The target was a DUF1508 domain-containing protein from Bacteroidota.

Target sequence, possibly a single domain: MGKFVITKRVNDEYQFNLKAGNGEIILTSQGYKSKSGCTNGISSVRVNSQIDSQFERKIAVNNSYYFLLKAGNGEPIGKSQMYSTKQSMEKGIDSVKENAPNAETIDETI

Starting minibinder: DSLEQRIARSRRRLENLAGEIATTQDDIEKVADAPGDRGEELAKLQARLAELQRMFDRAFRLFRAQLAEYRRLAAQ

Folding the sequences together gives this model.
């Protein structure tokens, strides 16, 4: 089953990763200055991952594929890993849609 | 209201509830770190958090049902 995992960065900012059931990180957040900001970001991912138009599909300069997930106000709330093909990127989007709504939150900073 | 408008309204409500939850969580941490006995204040904040979480869960279920209907109509 998928999990949101909250950790602290070296700069003391909070971050979450959404992990699929196999432990693969399928979405990584920005740094947040507070834990409450981080948990708000998690809630935003649960909601916005259910709307396909909130995923922005991108191609990096090295021709790798990746996606951003956007909040309702257009701010990025998560970024994927790099994928070698568009098909694997689309599978990554499907994985986020499937795992995000009900994934448990694990707070590794306590 | 159209189904699309209802979905947009549900998303906005969820985002607002998430913000209130985050604010309440921050307030709980501040009270928990404050000197003195704050047991009653902490209990009230924890009760508010639980209520907000229940409201979020109900709104999220409605949101998911609206999306399911939207997808069903689009498949026709």
């Amino acid at each position: 089953m998928g999990k949101f995992v909250i950790t602290k960065r070296v700069n003391d900012e909070y971050q979450f990763n959404l992990k699929a059931g196999n432990g693969e990180i399928i979405l990584t957040s920005q740094g947040y200055k507070s834990k409450s900001g981080c948990t708000n970001g998690i809630s935003s991912v649960r909601v916005n991952s259910q709307i396909d138009s909130q995923f922005e599909r991108k191609i990096a300069v090295n021709n790798s594929y990746y996606f951003l997930l956007k909040a309702g106000n257009g701010e990025p709330i998560g970024k994927s890993q790099m994928y070698s093909t568009k098909q694997s990127m689309e599978k990554g989007i499907d994985s986020v849609k499937e795992n995000a709504p009900n994934a448990e939150t694990i707070d590794e900073t306590i | 209201d159209s189904l699309e408008q209802r979905i947009a309204r549900s998303r906005r409500r969820l985002e607002n509830l998430a913000g209130e939850i985050a604010t309440t969580q921050d307030d709980i941490e501040k009270v928990a770190d404050a000197p003195g006995d704050r047991g009653e204040e902490l209990a009230k904040l924890q009760a508010r958090l639980a209520e907000l979480q229940r409201m979020f869960d109900r709104a999220f279920r409605l949101f998911r049902a609206q999306l399911a209907e939207y997808r069903r109509l689009a498949a026709q």

All structures and binding changes were computer predictions, not laboratory measurements.

The first mutant carried E15A in the binder's first helix, where Glu15 had hydrogen-bonded to the backbone of target Gly72. Assuming the binder acquired this change, the complex was predicted to be far less stable. No reliable binding arrangement emerged. Alanine's side chain cannot hydrogen-bond, so the starting design may have depended on that link.

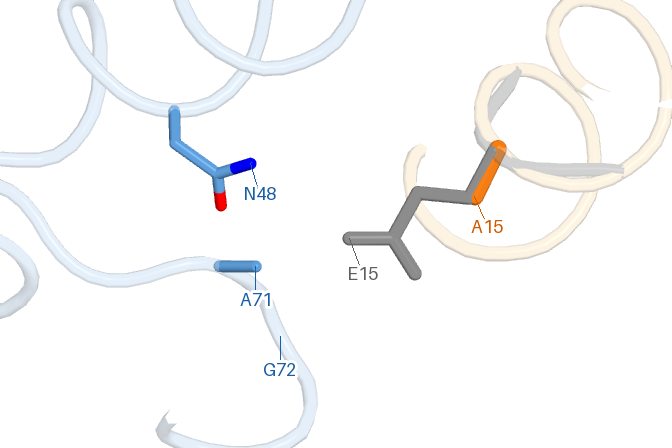
E15A overlaid on the parent's pose, with the old side chain gray, the new one orange, and target Asn48, Ala71 and Gly72 blue. Dashes in these pictures mark polar contacts in a single prediction; the text goes by what most predictions agree on, which may be fewer bonds.

In the binder's second helix, L67H replaced a leucine that rested against target Gln50. The change was computed to be strongly unfavorable for binding. The binder's placement became uncertain, perhaps because a polar ring could not reproduce leucine's nonpolar packing.

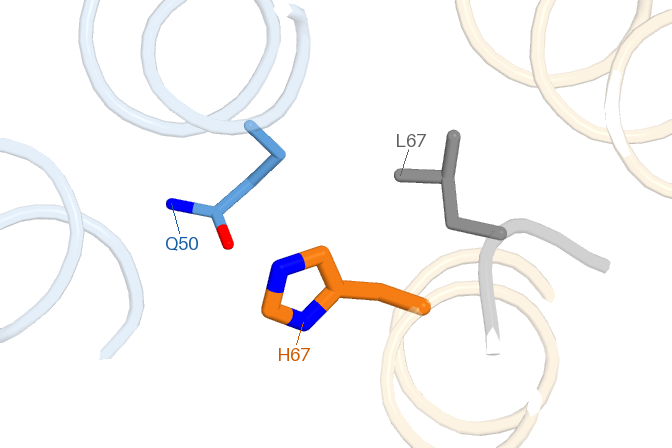
L67H beside target Gln50.

The next mutant combined A18L, F60Y and L67F. Binder Ala18, in the first helix, had grazed target Asn40 and Ser43. In the second, Phe60 had packed against target Arg46, Val47 and Pro101, and Leu67 against target Gln50. If the binder took on all three, its engagement was expected to be impaired.

Leu18 reached target Ser43 and Ser44, Tyr60 kept target Arg46 and Val47 while hydrogen-bonding to the Pro101 backbone, and Phe67 stayed against target Gln50. Binder Arg64 gained a hydrogen bond to target Asn102, but binder Ala22 left target Ser36, and binder Gln25 lost its bond to target Thr39. The added bulk may have shifted the helices, though no single change could be blamed.

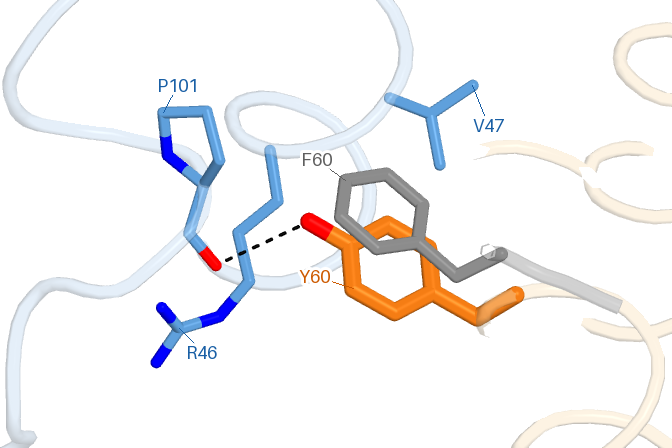
F60Y with target Arg46, Val47 and Pro101.

R11L, L14N and A22R came together in the first helix. Arg11 had lain against target Val47 and Ile51, Leu14 against target Val47, and Ala22 against target Ser36 and Asn40. In the prediction, the set appeared highly detrimental to binding. No dependable complex resulted. A polar asparagine beside target Val47 was one plausible cost, inseparable here from the other changes.

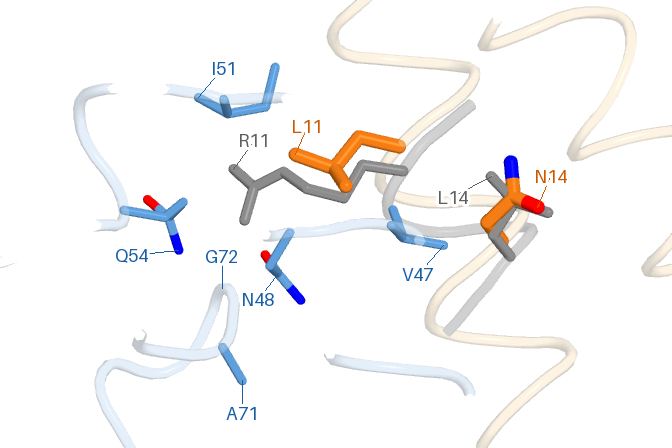
R11L and L14N near target Val47, Asn48 and Ile51.

R11A alone shortened the binder arginine that lay across target Val47 and Ile51. The modeled complex suggested looser binding than with the parent sequence, the best design so far and still the starting one. Ala11 only brushed those residues, so a methyl group was probably too short to cover them.

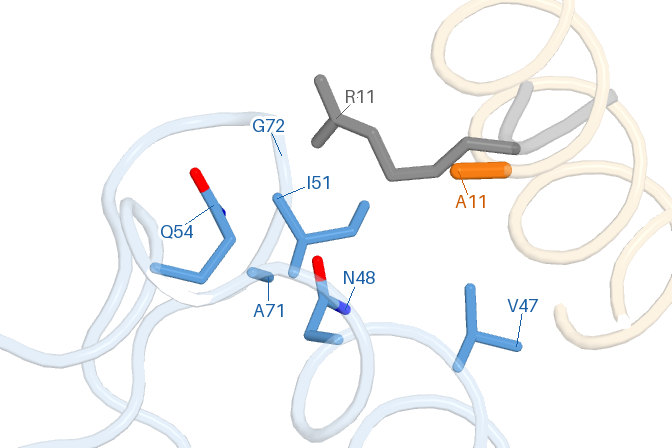
R11A near target Val47 and Ile51.

A22Q lengthened the first-helix residue that sat against target Ser36 and Asn40. With this change, the complex was predicted to be more stable, and the mutant became the parent sequence. Gln22 kept both neighbors, and the backbone of binder Ala18 gained a hydrogen bond to target Asn40. A longer, polar side chain plausibly suited this polar stretch of target helix. Binder Glu15 lost its bond to target Gly72, so that link was apparently dispensable in this setting.

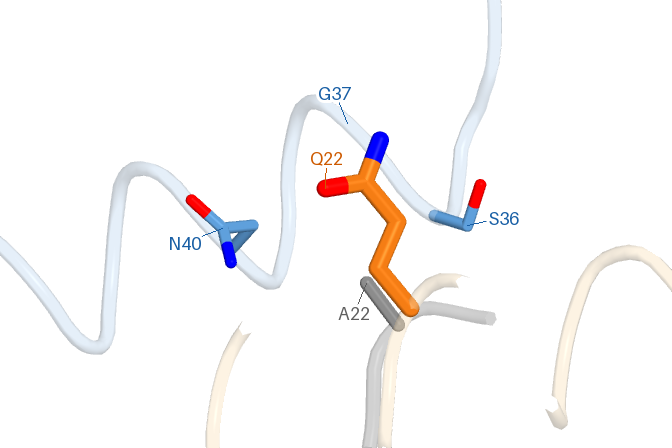
A22Q with target Ser36, Gly37 and Asn40.

F63W enlarged a second-helix ring that had nestled among target Val47, Gln50 and Ile51. It was predicted to be very unfavorable for binding. The binder found no convincing position, suggesting that tryptophan was too large for the space.

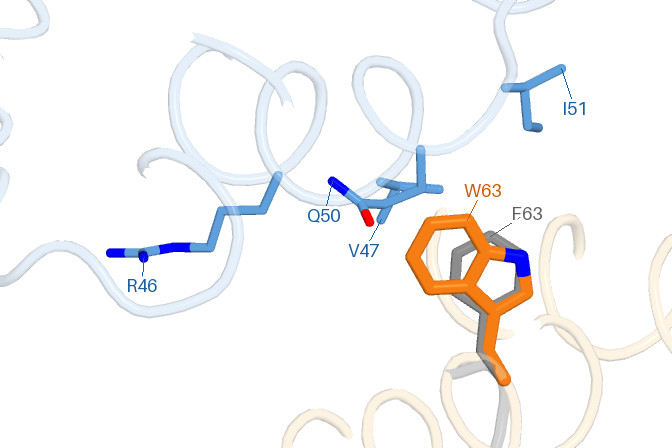
F63W overlaid on the parent's pose, with target Arg46, Val47, Gln50 and Ile51.

L67D put aspartate where the binder's leucine had met target Gln50. If the binder took on this change, its engagement was expected to be severely impaired. The new contacts could not be established. As with histidine, the likely cost was lost nonpolar packing, here compounded by a charge that prefers water.

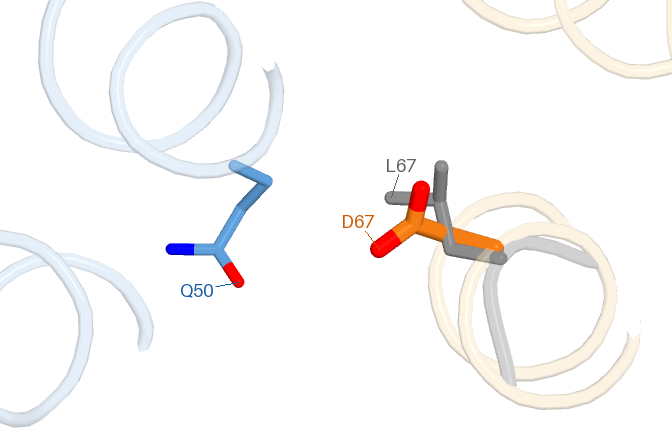
L67D overlaid on the parent's pose beside target Gln50.

F63Y added a hydroxyl to the binder ring touching target Val47, Gln50 and Ile51. As modeled, it appeared sharply detrimental to binding. The docking was again uncertain. The site may have offered the hydroxyl neither room nor a hydrogen-bonding partner.

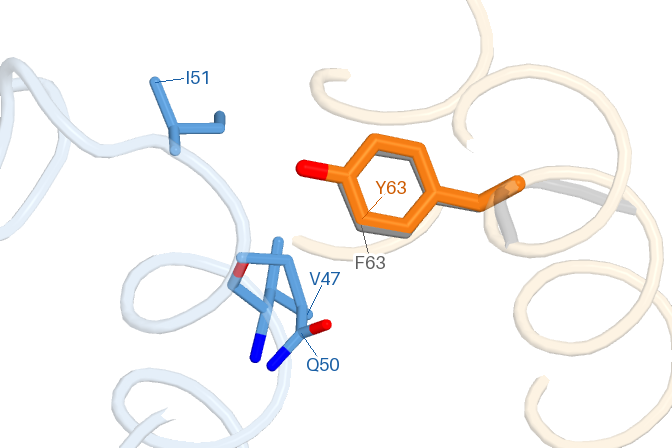
F63Y overlaid on the parent's pose, with target Val47, Gln50 and Ile51.

D26Y replaced a first-helix aspartate that hydrogen-bonded to target Ser36 in the parent sequence. The modeled complex suggested much looser binding. Tyr26 scarcely met that serine, and a new hydrogen bond from binder Arg11 to target Gln54 did not compensate. A compact carboxylate probably suited the serine better than a bulky ring did.

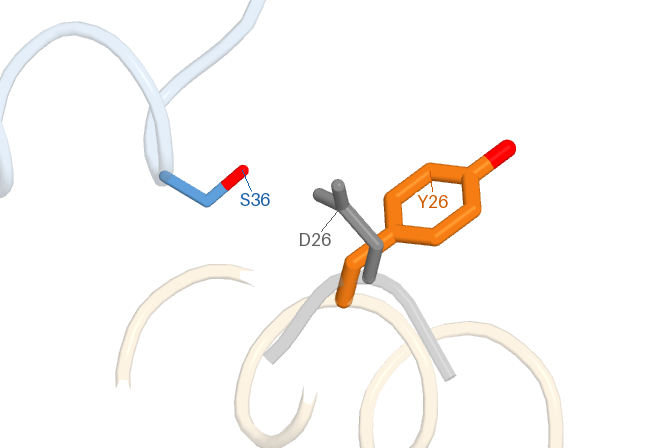
D26Y beside target Ser36.

F63S placed a small polar residue where the binder's phenylalanine had contacted target Val47, Gln50 and Ile51. Assuming this change, the predicted complex was far less stable. No trustworthy arrangement was found, presumably because serine left the hydrophobic patch uncovered.

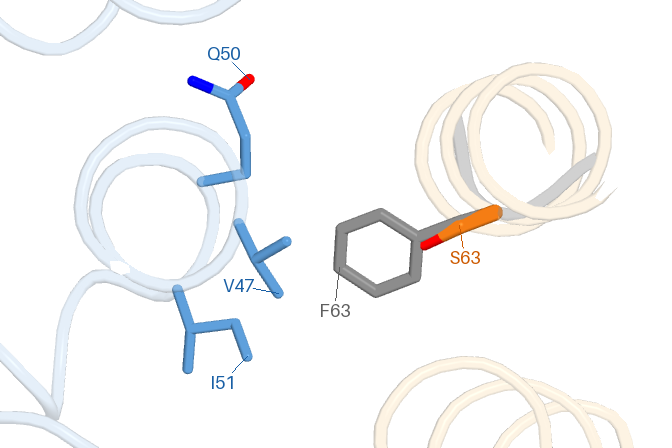
F63S overlaid on the parent's pose, with target Val47, Gln50 and Ile51.

R11Y exchanged the first-helix arginine, which in the parent sequence hydrogen-bonded to target Asn48 and leaned on target Ile51. The change was computed to be favorable for binding and was carried forward with A22Q. Tyr11 packed against target Val47, Asn48, Ile51 and Gly72, and hydrogen-bonded to Asn48 and the Gly72 backbone, although binder Phe63 lost its contact with target Gln50. Tyrosine seemed to match this mixed surface, offering a ring to the nonpolar side chains and a hydroxyl to the polar groups.

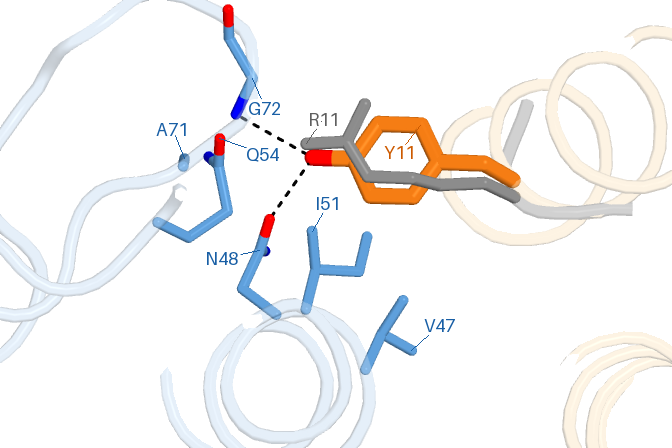
R11Y with target Val47, Asn48, Ile51 and Gly72.

Y11A removed the ring and hydroxyl that engaged target Val47, Asn48, Ile51 and Gly72. With alanine there, the binder's engagement was expected to be greatly impaired. It had no well-defined placement, consistent with losing packing and hydrogen bonding together.

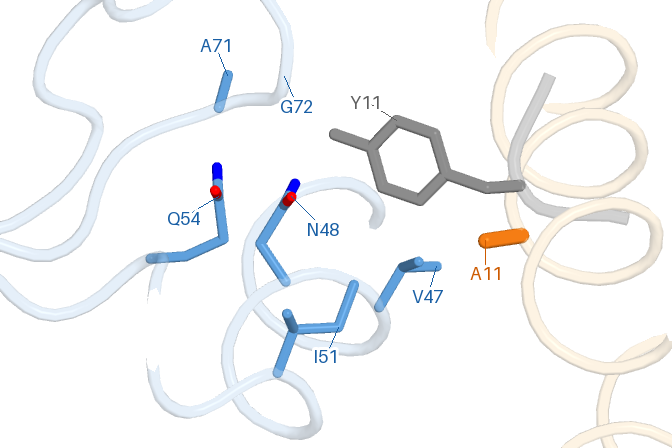
Y11A near target Val47, Asn48, Ile51 and Gly72.

Another mutant joined L14F in the first helix with F63E and R71M in the second. Leu14 had touched target Val47, Phe63 had covered target Val47 and Ile51, and Arg71 had just skimmed target Gln50. The combination appeared highly detrimental to predicted binding. No credible interface emerged. A charge against the hydrophobic patch was a reasonable suspect, given the other results at position 63, but its effect was not isolated.

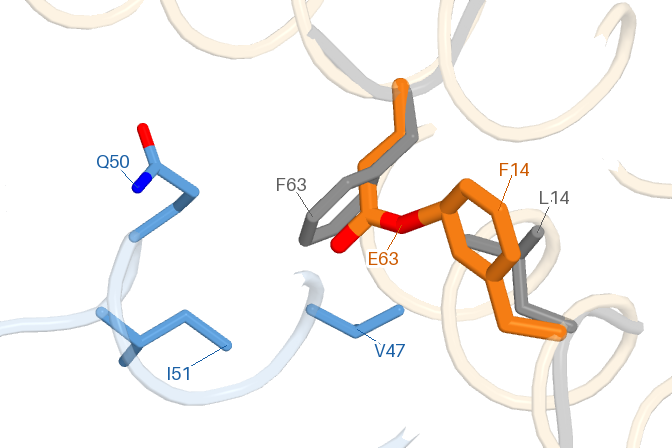
F63E and L14F overlaid on the parent's pose, with target Val47, Gln50 and Ile51.

L67H was then made in the parent sequence containing Tyr11 and Gln22, where Leu67 still rested on target Gln50. The modeling suggested that it loosened binding greatly. The binder's position was unresolved, so the apparent need for nonpolar packing here had persisted despite the gains in the first helix.

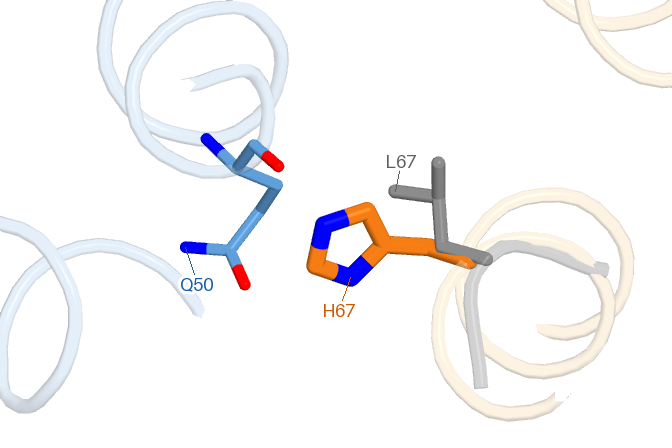
L67H overlaid on the parent's pose beside target Gln50.

Y11L substituted leucine for the binder tyrosine that contacted target Val47, Asn48, Ile51 and Gly72. Assuming the binder acquired it, the complex was computed to be much less stable. No reliable docking remained. Hydrophobicity alone seemed insufficient, since leucine lacks the reach and polar tip that tyrosine and arginine share.

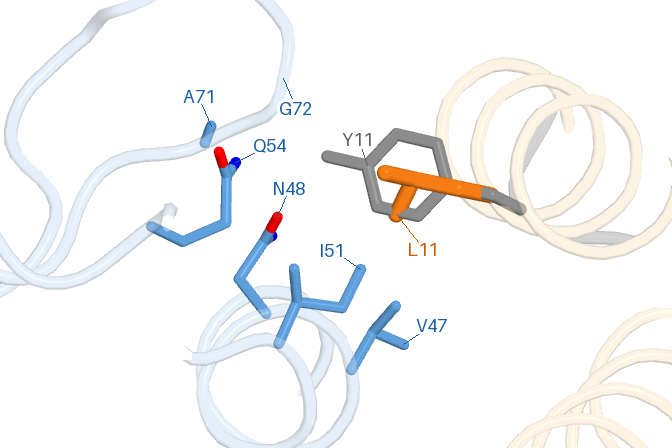
Y11L near target Val47, Asn48, Ile51 and Gly72.

F56S replaced a second-helix ring lying against target Ser43. It was predicted to be strongly unfavorable for binding. Ser56 made no lasting contact with the target. Binder Gln22 and Gln25 gained hydrogen bonds to target Asn40, and binder Phe63 regained target Gln50. However, Gln22 stopped packing against target Ser36 and Asn40, and binder Ala18 lost its backbone bond to the latter. The ring may therefore have helped to seat both helices.

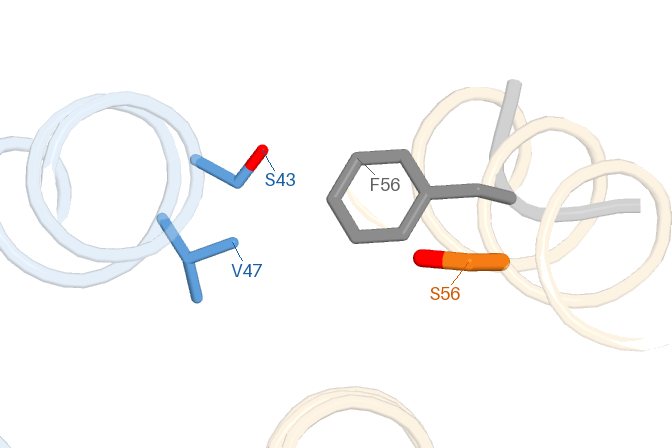
F56S with target Ser43 and Val47.

G19N in the first helix was combined with D57T and F60L in the second. Gly19 had only grazed target Asn40, Asp57 had made no consistent contact, and Phe60 had packed against target Arg46, Val47 and Pro101. If the binder took on all three, its engagement was expected to be enhanced, and they were kept.

Asn19 hydrogen-bonded to target Asn40, Thr57 still had no steady partner, and Leu60 retained the phenylalanine's neighbors. Hydrogen bonds also formed from binder Gln22 to target Asn40 and from binder Arg64 to target Gln50. Binder Phe56 reached target Val47, while binder Tyr11 lost its packing against target Gly72 but kept the hydrogen bond. Better polar pairing and a smaller residue at position 60 may both have helped, but the credit could not be divided.

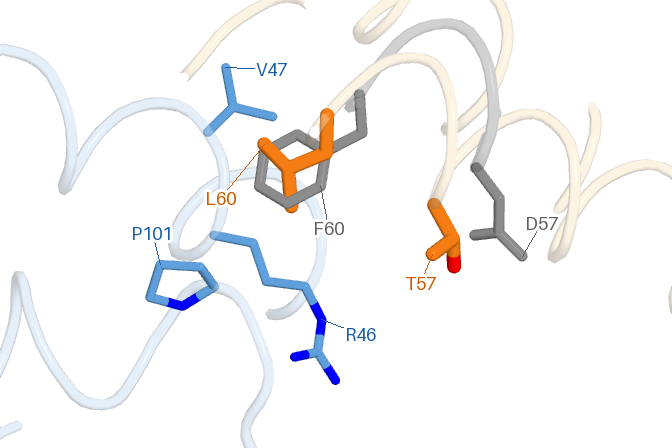
F60L and D57T with target Arg46, Val47 and Pro101.

That mutant was the best overall. It carried R11Y, G19N, A22Q, D57T and F60L, and its confidently modeled interface was predicted to be far better than the starting one.

Final sequence: DSLEQRIARSYRRLENLANEIQTTQDDIEKVADAPGDRGEELAKLQARLAELQRMFTRALRLFRAQLAEYRRLAAQ

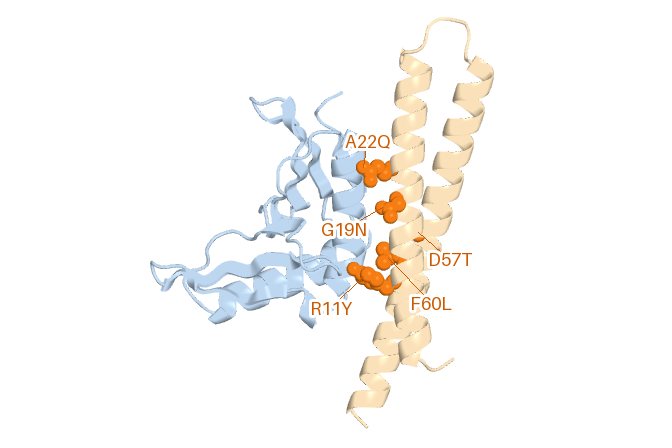
The final complex, with the target pale blue, the binder pale orange, and side chains that differ from the start as orange spheres.

The predictions favored a binder that covered target Val47 and Ile51 with nonpolar surface and made hydrogen bonds around that patch. On the binder, this meant tyrosine at position 11, also bonding to target Asn48 and Gly72, phenylalanine at 56 and 63, and leucine at 67 against target Gln50. Binder Leu14 and Leu60 completed the packing, though neither position was varied alone. Facing target Ser36, Thr39 and Asn40, the favored design used polar Asn19, Gln22, Gln25 and Asp26, while its Arg64 and Arg71 bonded to target Gln50.

The predictions disfavored alanine or leucine at binder position 11, tyrosine at 26, serine at 56, histidine or aspartate at 67, and, in the starting design, alanine at 15. Position 63 tolerated none of the replacements tried, whether larger, smaller or just a hydroxyl different.